An exposed aspartate stood out on a helical face of this bacterial TRCF domain-containing protein, right beside a nonpolar patch of proline, alanine and leucine. The starting nanobody was modelled across both features.

Target sequence: VQRDKSECLINLRVDAYIPETYIADGPGRIEAYKRIAAIQTPEDAADVLDELIDRYGDPPPSVSDLVNVSLARVQA

Starting nanobody: QVQLVESGGGLVQAGDSLRLACAASGITSSLIIMGWFRQAPGKEREYIARIIVSGTSTYYADSVKGRYTISRDNAKNTAYLQMNSLKPEDTANYYCAASLIYLTPDEWREYQYWGQGTQVTVSS

This is the structural model for those sequences.
Amino acid sequence: VQRDKSECLINLRVDAYIPETYIADGPGRIEAYKRIAAIQTPEDAADVLDELIDRYGDPPPSVSDLVNVSLARVQA
Amino acid sequence: QVQLVESGGGLVQAGDSLRLACAASGITSSLIIMGWFRQAPGKEREYIARIIVSGTSTYYADSVKGRYTISRDNAKNTAYLQMNSLKPEDTANYYCAASLIYLTPDEWREYQYWGQGTQVTVSS
Repeated sequence: VQRDKSECLINLRVDAYIPETYIADGPGRIEAYKRIAAIQTPEDAADVLDELIDRYGDPPPSVSDLVNVSLARVQA
Repeated sequence: QVQLVESGGGLVQAGDSLRLACAASGITSSLIIMGWFRQAPGKEREYIARIIVSGTSTYYADSVKGRYTISRDNAKNTAYLQMNSLKPEDTANYYCAASLIYLTPDEWREYQYWGQGTQVTVSS
């Protein structure tokens, strides 16, 4: 029960990416990937989410999946 | 086990304000999002507000925008919903929900934890 969504998100990692429709700027996408990969705490994830939402709007599911994979890793 | 307990509901008159609280207990990790929903008799549950753990990124449904303010106190693991300028159509059972992962507004059905609800009744 306690592993349901976190494990599901890990198993669906192949669909987690930042589309050009969300961040059109190539260097911007690279920076976002780096920020997400560097998440080590839930507070880090919140900071990334705050910046993404502020700059680009609510992330699509493929971007939220990237963040949630990092969250599942650090909460495990 | 995570538990969410809502409080602050009651009977008020149109134009009044109420503040709801949702206290979370049994938490071993940070709740990335906390949200408020409401359900009036005979109607579908409505997603009305959400706040991210940072306290700065919020979401509001159009029906409550400008009248409701969501906030949270992470030291108490509590989310609040300040409801101003209440209308009879705001009458509903109000539910708190929370998640350890981020969910988009369209994914509201996937919230992991739900409270039992607190009744808000607004008379004219």

All structures were computed, as was each verdict on whether a mutation helped, hurt or left binding alone, and nothing was measured. Numbering ran sequentially along each chain, without an antibody scheme.

At the start, binder S54, T56 and S57 in CDR2 hydrogen-bonded to that aspartate, target D50. CDR1 lay against target P42, L71 and Q75, while CDR3 reached across target L49, P59, S64 and N68. Each round mutated the template, meaning the best design so far.

Round 1 made I52N in CDR2, where the isoleucine had only grazed target A46, L49 and D50. The mutation was predicted to weaken binding greatly. No reliable complex emerged, but a plausible reading was that a polar amide sat poorly against the alanine and leucine, whose side chains offered it no hydrogen bonds.

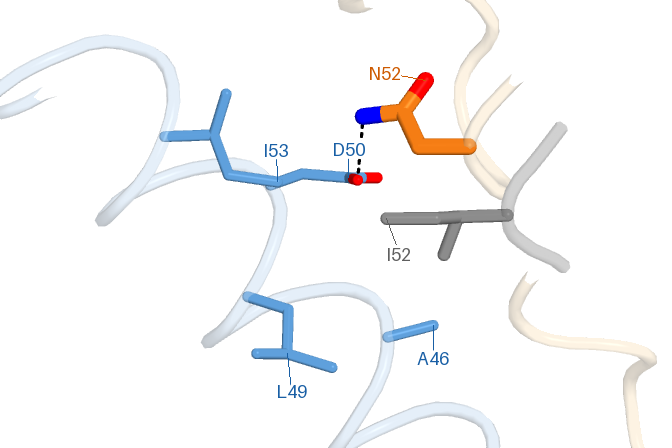
Binder I52N near target A46, L49, D50 and I53, with the old side chain gray, the new one orange and target residues blue. Throughout, dashed lines are the polar contacts of just the one model drawn; the text goes by what most predictions agree on, which may be fewer bonds.

Round 2 tried L100D in CDR3, at a leucine whose backbone hydrogen-bonded to target Q75. Computed binding stayed about level, and the template was kept. The aspartate only brushed target L71 and Q75, and binder V53 lost its contact with target A46. Apparently neither the leucine side chain nor that backbone bond was essential.

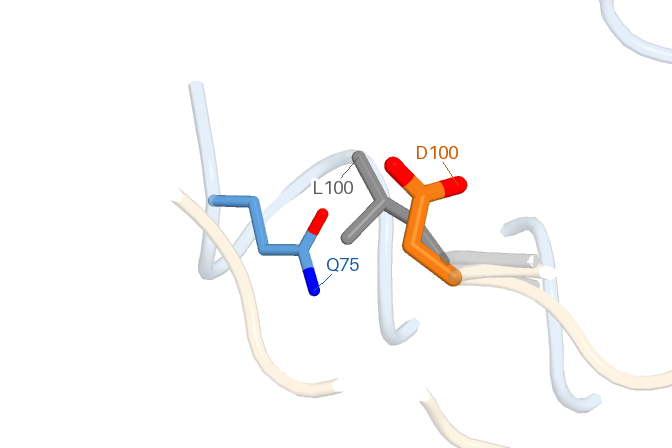
Binder L100D beside target Q75.

Round 3 introduced L103F at a CDR3 position with no persistent target contact. The variant was expected to be a weaker binder. The phenylalanine found no lasting partner either, and the hydrogen bond from binder S57 to target D50 disappeared. The larger ring may have shifted how the nanobody sat.

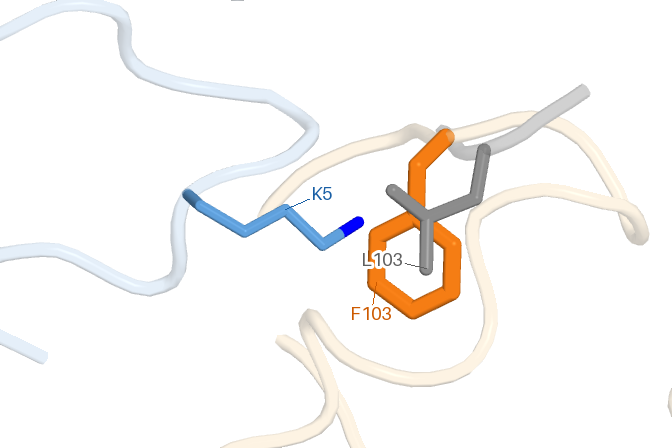
Binder L103F with target K5.

Round 4 combined Y102A/L103G. Binder Y102 had rested against target L49, P59 and S64, with its backbone hydrogen-bonded to target N68, while binder L103 had no regular partner. Computed binding went down sharply, and the variant could not be placed with confidence. Removing the aromatic ring was the obvious suspect, although glycine could also have loosened the loop.

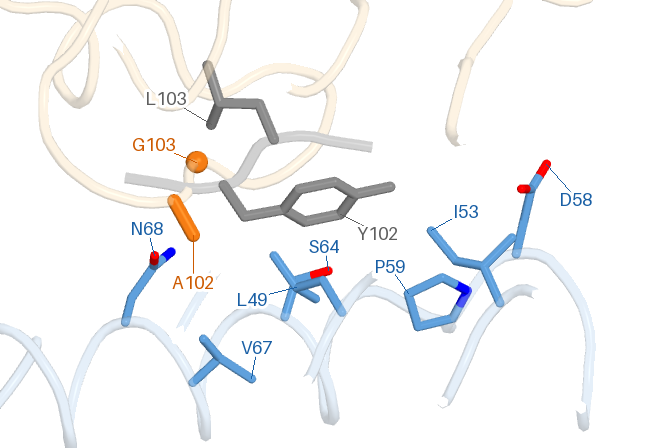
Binder Y102A/L103G among target residues including L49, P59, S64 and N68.

Round 5 tested I32H/T104I. In CDR1, I32 had packed against target P42 and L71, and in CDR3, T104 had skimmed target P59, P61 and S64. By the model, the variant was far less likely to bind, and its position was uncertain. A polar imidazole may have suited the proline and leucine surface badly, but the two mutations were not separated.

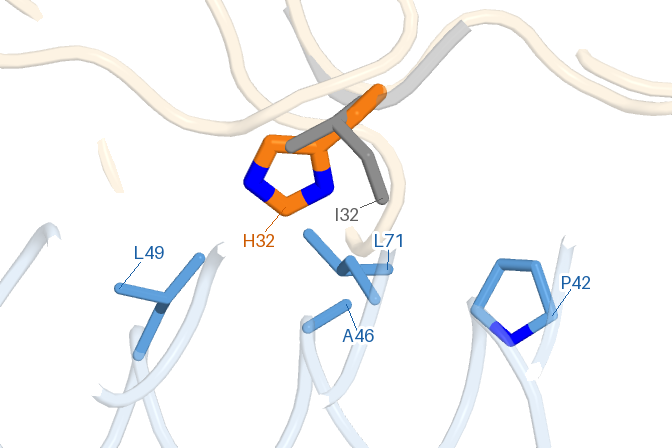
Binder I32H, laid onto the template's pose, near target P42, A46, L49 and L71.

Round 6 paired S30L/Y102D, replacing a serine that lay on target P42 and the tyrosine that covered target L49, P59 and S64. The pair was predicted to weaken binding severely and gave no dependable structure. As in round 4, loss of the ring was a likely cause, here with a charge put in its place, though the new leucine could have contributed.

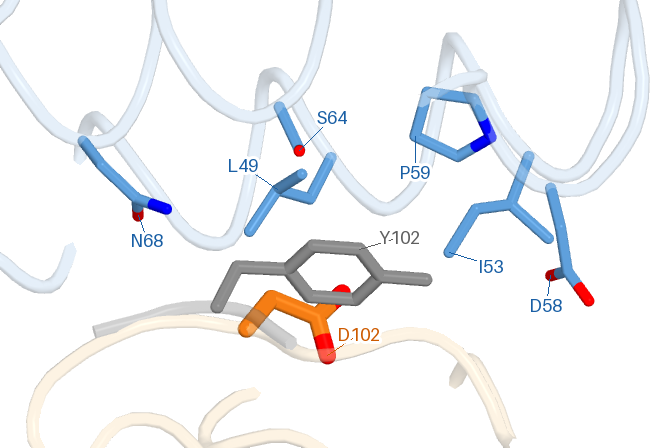
Binder Y102D, overlaid on the template's pose, with target residues including L49, D58, P59 and S64.

Round 7 made S57N, at a serine that hydrogen-bonded to target D50. Predicted binding was essentially unchanged, so the template stayed. Asparagine kept the bond and added packing against target I53. Either small donor seemed able to serve the carboxylate, and the extra contact brought no evident benefit.

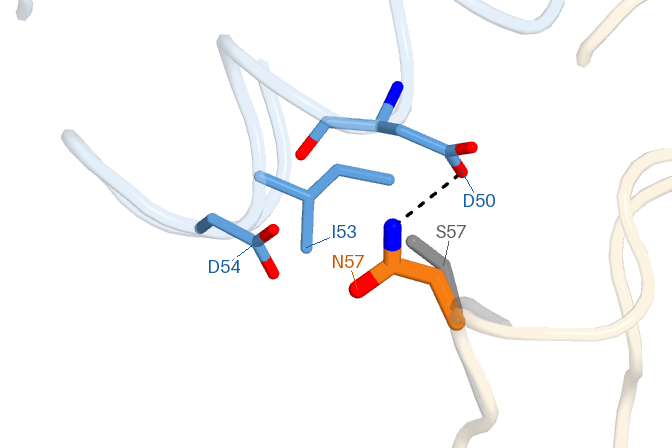
Binder S57N near target D50, I53 and D54.

Round 8 tried I32V alone, trimming a carbon from the side chain that met target P42 and L71. Computed binding went down, and no trustworthy pose was found. Since valine is also nonpolar, the result suggested that this position needed reach as well as hydrophobicity.

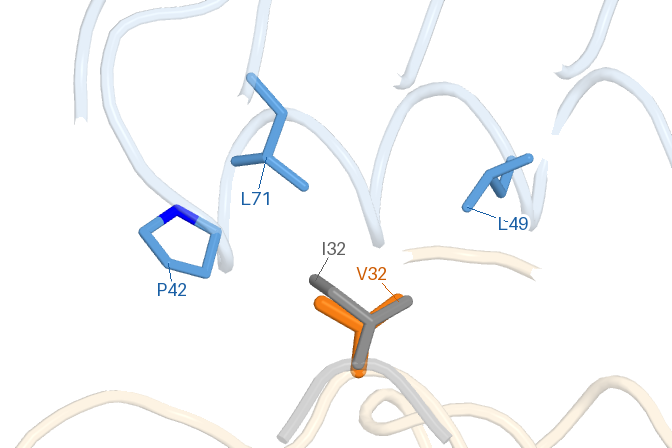
Binder I32V facing target P42, L49 and L71.

Round 9 introduced P105L/Y111K in CDR3. The proline had leaned on target D58, while the tyrosine had no consistent target contact. This variant was expected to be a weaker binder, and its contacts could not be assigned reliably. Losing either the rigid proline or the aromatic ring might have altered the loop's shape.

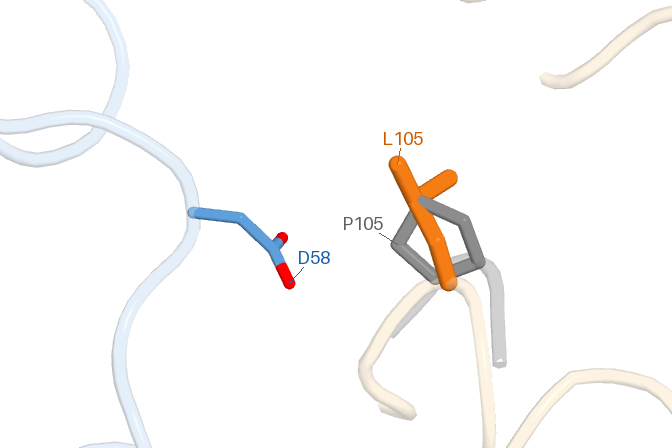
Binder P105L beside target D58.

Round 10 tested E110Y, at a CDR3 glutamate that made no sustained contact with the target. By the model, the variant was about as likely to bind as before. The tyrosine reached target K5, while binder V53 came off target A46, so a gain and a loss may have cancelled. The starting design remained the template.

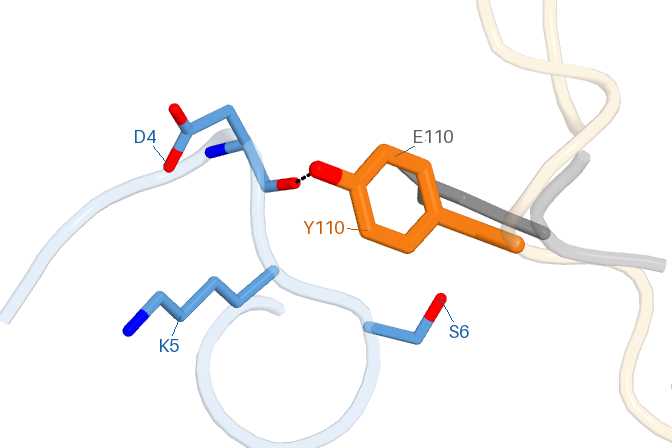
Binder E110Y near target D4, K5 and S6.

Round 11 combined I32L/I52L. Binder I32 had sat against target P42 and L71, and binder I52 had lightly touched target A46, L49 and D50. The pair was predicted to strengthen binding and became the new template. Both leucines now packed against target A46, and binder L52 also engaged target L49.

The neighbours rearranged as well. Binder S30 gained a hydrogen bond to target E43, binder V53 moved from target A46 to E43, and binder T56 exchanged its hydrogen bond with target D50 for packing. Leucine branches farther from the backbone than isoleucine, which probably let the pair close more snugly around the small alanine. Neither mutation could be credited alone.

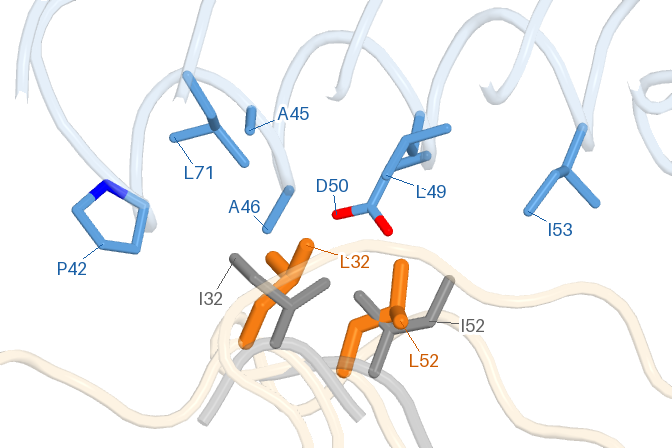
Binder I32L/I52L with target residues including P42, A46, L49 and L71.

Round 12 made V53T/S57G, where the valine had lain against target E43 and the serine had hydrogen-bonded to target D50. Computed binding went down. Threonine still touched target E43, glycine bonded to target D50 through its backbone, and binder T56 reverted from packing on that aspartate to hydrogen-bonding with it. The missing serine hydroxyl, a more flexible loop or added polarity at binder position 53 could each have been responsible.

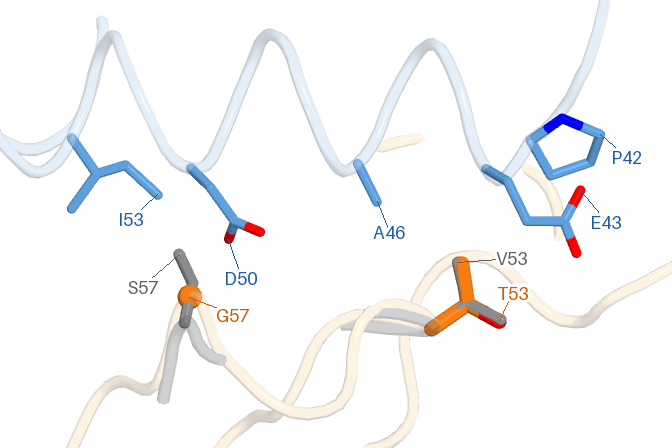
Binder V53T/S57G near target P42, E43, A46, D50 and I53.

Round 13 tried S30R/L100V. The serine had contacted target P42 and hydrogen-bonded to target E43, while the leucine, in this template, only grazed target L71. The variant was less likely to bind, by the model. Arginine kept the proline contact and formed a salt bridge with target E43, and valine brushed target L71 as leucine had, so the contacts did not explain the decline. An exposed salt bridge may not have repaid the cost of ordering a long side chain.

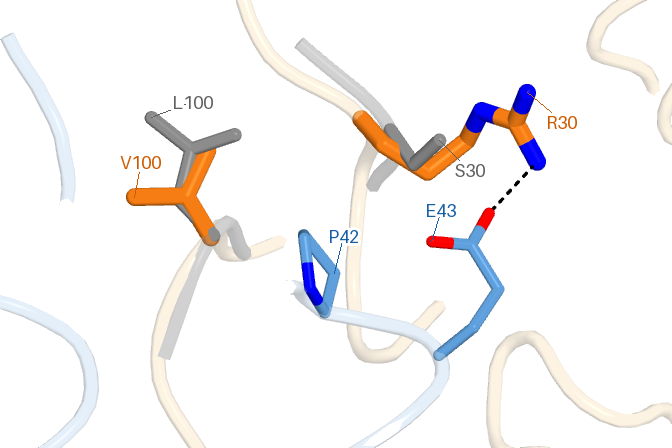
Binder S30R/L100V, shown with target P42 and E43.

Round 14 tested S30Y/T56D, changing the same serine beside target P42 and E43 along with the threonine that rested on target D50. This was expected to be a much weaker binder. Tyrosine lay against target E43 without the serine's hydrogen bond or proline contact, and the new aspartate sat close to target D50. Repulsion between the carboxylates was a likely cause, possibly compounded by the losses at binder position 30.

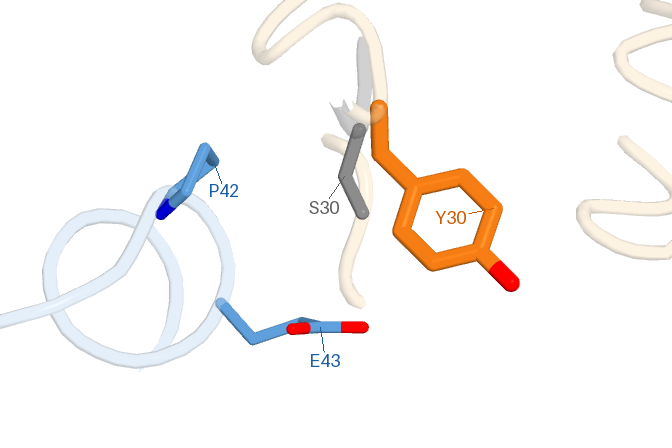
Binder S30Y beside target P42 and E43.

Round 15 introduced T56I alone, again at the threonine lying against target D50. Computed binding went up, and the mutation was carried into the template. Isoleucine kept the packing, and binder S57 added a backbone hydrogen bond to target D50. The threonine had not been hydrogen-bonding to the aspartate in the previous template, so its hydroxyl was probably expendable. A larger nonpolar group with the same branching may have seated the loop better.

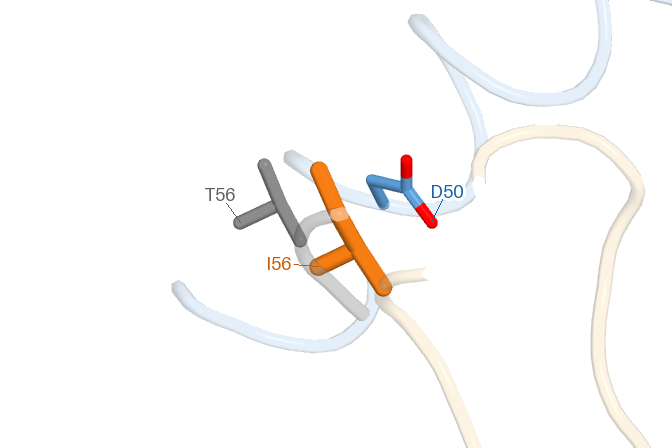
Binder T56I beside target D50.

Round 16 made L52M, at the leucine in contact with target A46 and L49. Predicted binding held roughly steady, and the template was retained. Methionine covered the same residues, although binder V53 lost touch with target E43. The patch appeared to accept either of these similarly sized nonpolar side chains.

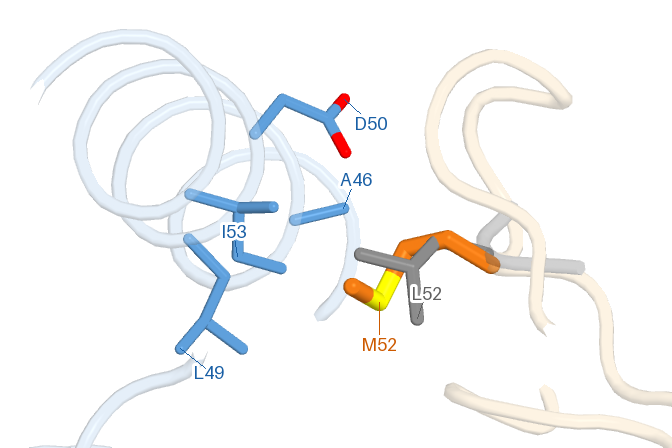
Binder L52M near target A46, L49, D50 and I53.

The best design overall carried I32L/I52L/T56I. It was expected to be a far stronger binder than the starting nanobody, and its interface was predicted with moderate confidence.

Final nanobody: QVQLVESGGGLVQAGDSLRLACAASGITSSLLIMGWFRQAPGKEREYIARILVSGISTYYADSVKGRYTISRDNAKNTAYLQMNSLKPEDTANYYCAASLIYLTPDEWREYQYWGQGTQVTVSS

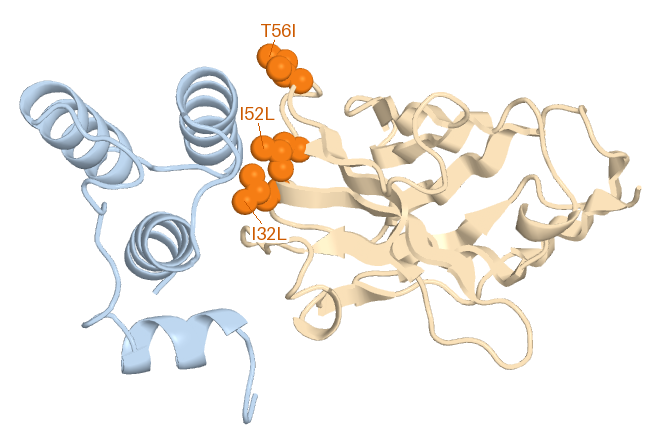
The whole final complex, with the target pale blue, the binder pale orange and the side chains that differ from the start as orange spheres.

Taken together, the predictions favored nonpolar side chains of adequate reach over target A46 and L49: leucine at binder position 32, with leucine or methionine at 52. Around target D50 they favored small hydrogen-bond donors flanking an isoleucine at binder position 56. Serine and asparagine performed alike at binder position 57, while S54 was never varied. At target P42 and E43, the best design kept binder S30 and V53. In CDR3 it kept the Y102 ring across target L49, P59 and S64, with binder I101 and the Y102 backbone engaging target N68.

The predictions disfavored a polar amide at binder position 52, a shorter side chain at 32 and phenylalanine at 103. On the less direct evidence of paired mutations, they also argued against removing the binder Y102 ring, enlarging binder S30, putting histidine at binder position 32 or glycine at 57, and bringing a negative charge close to target D50.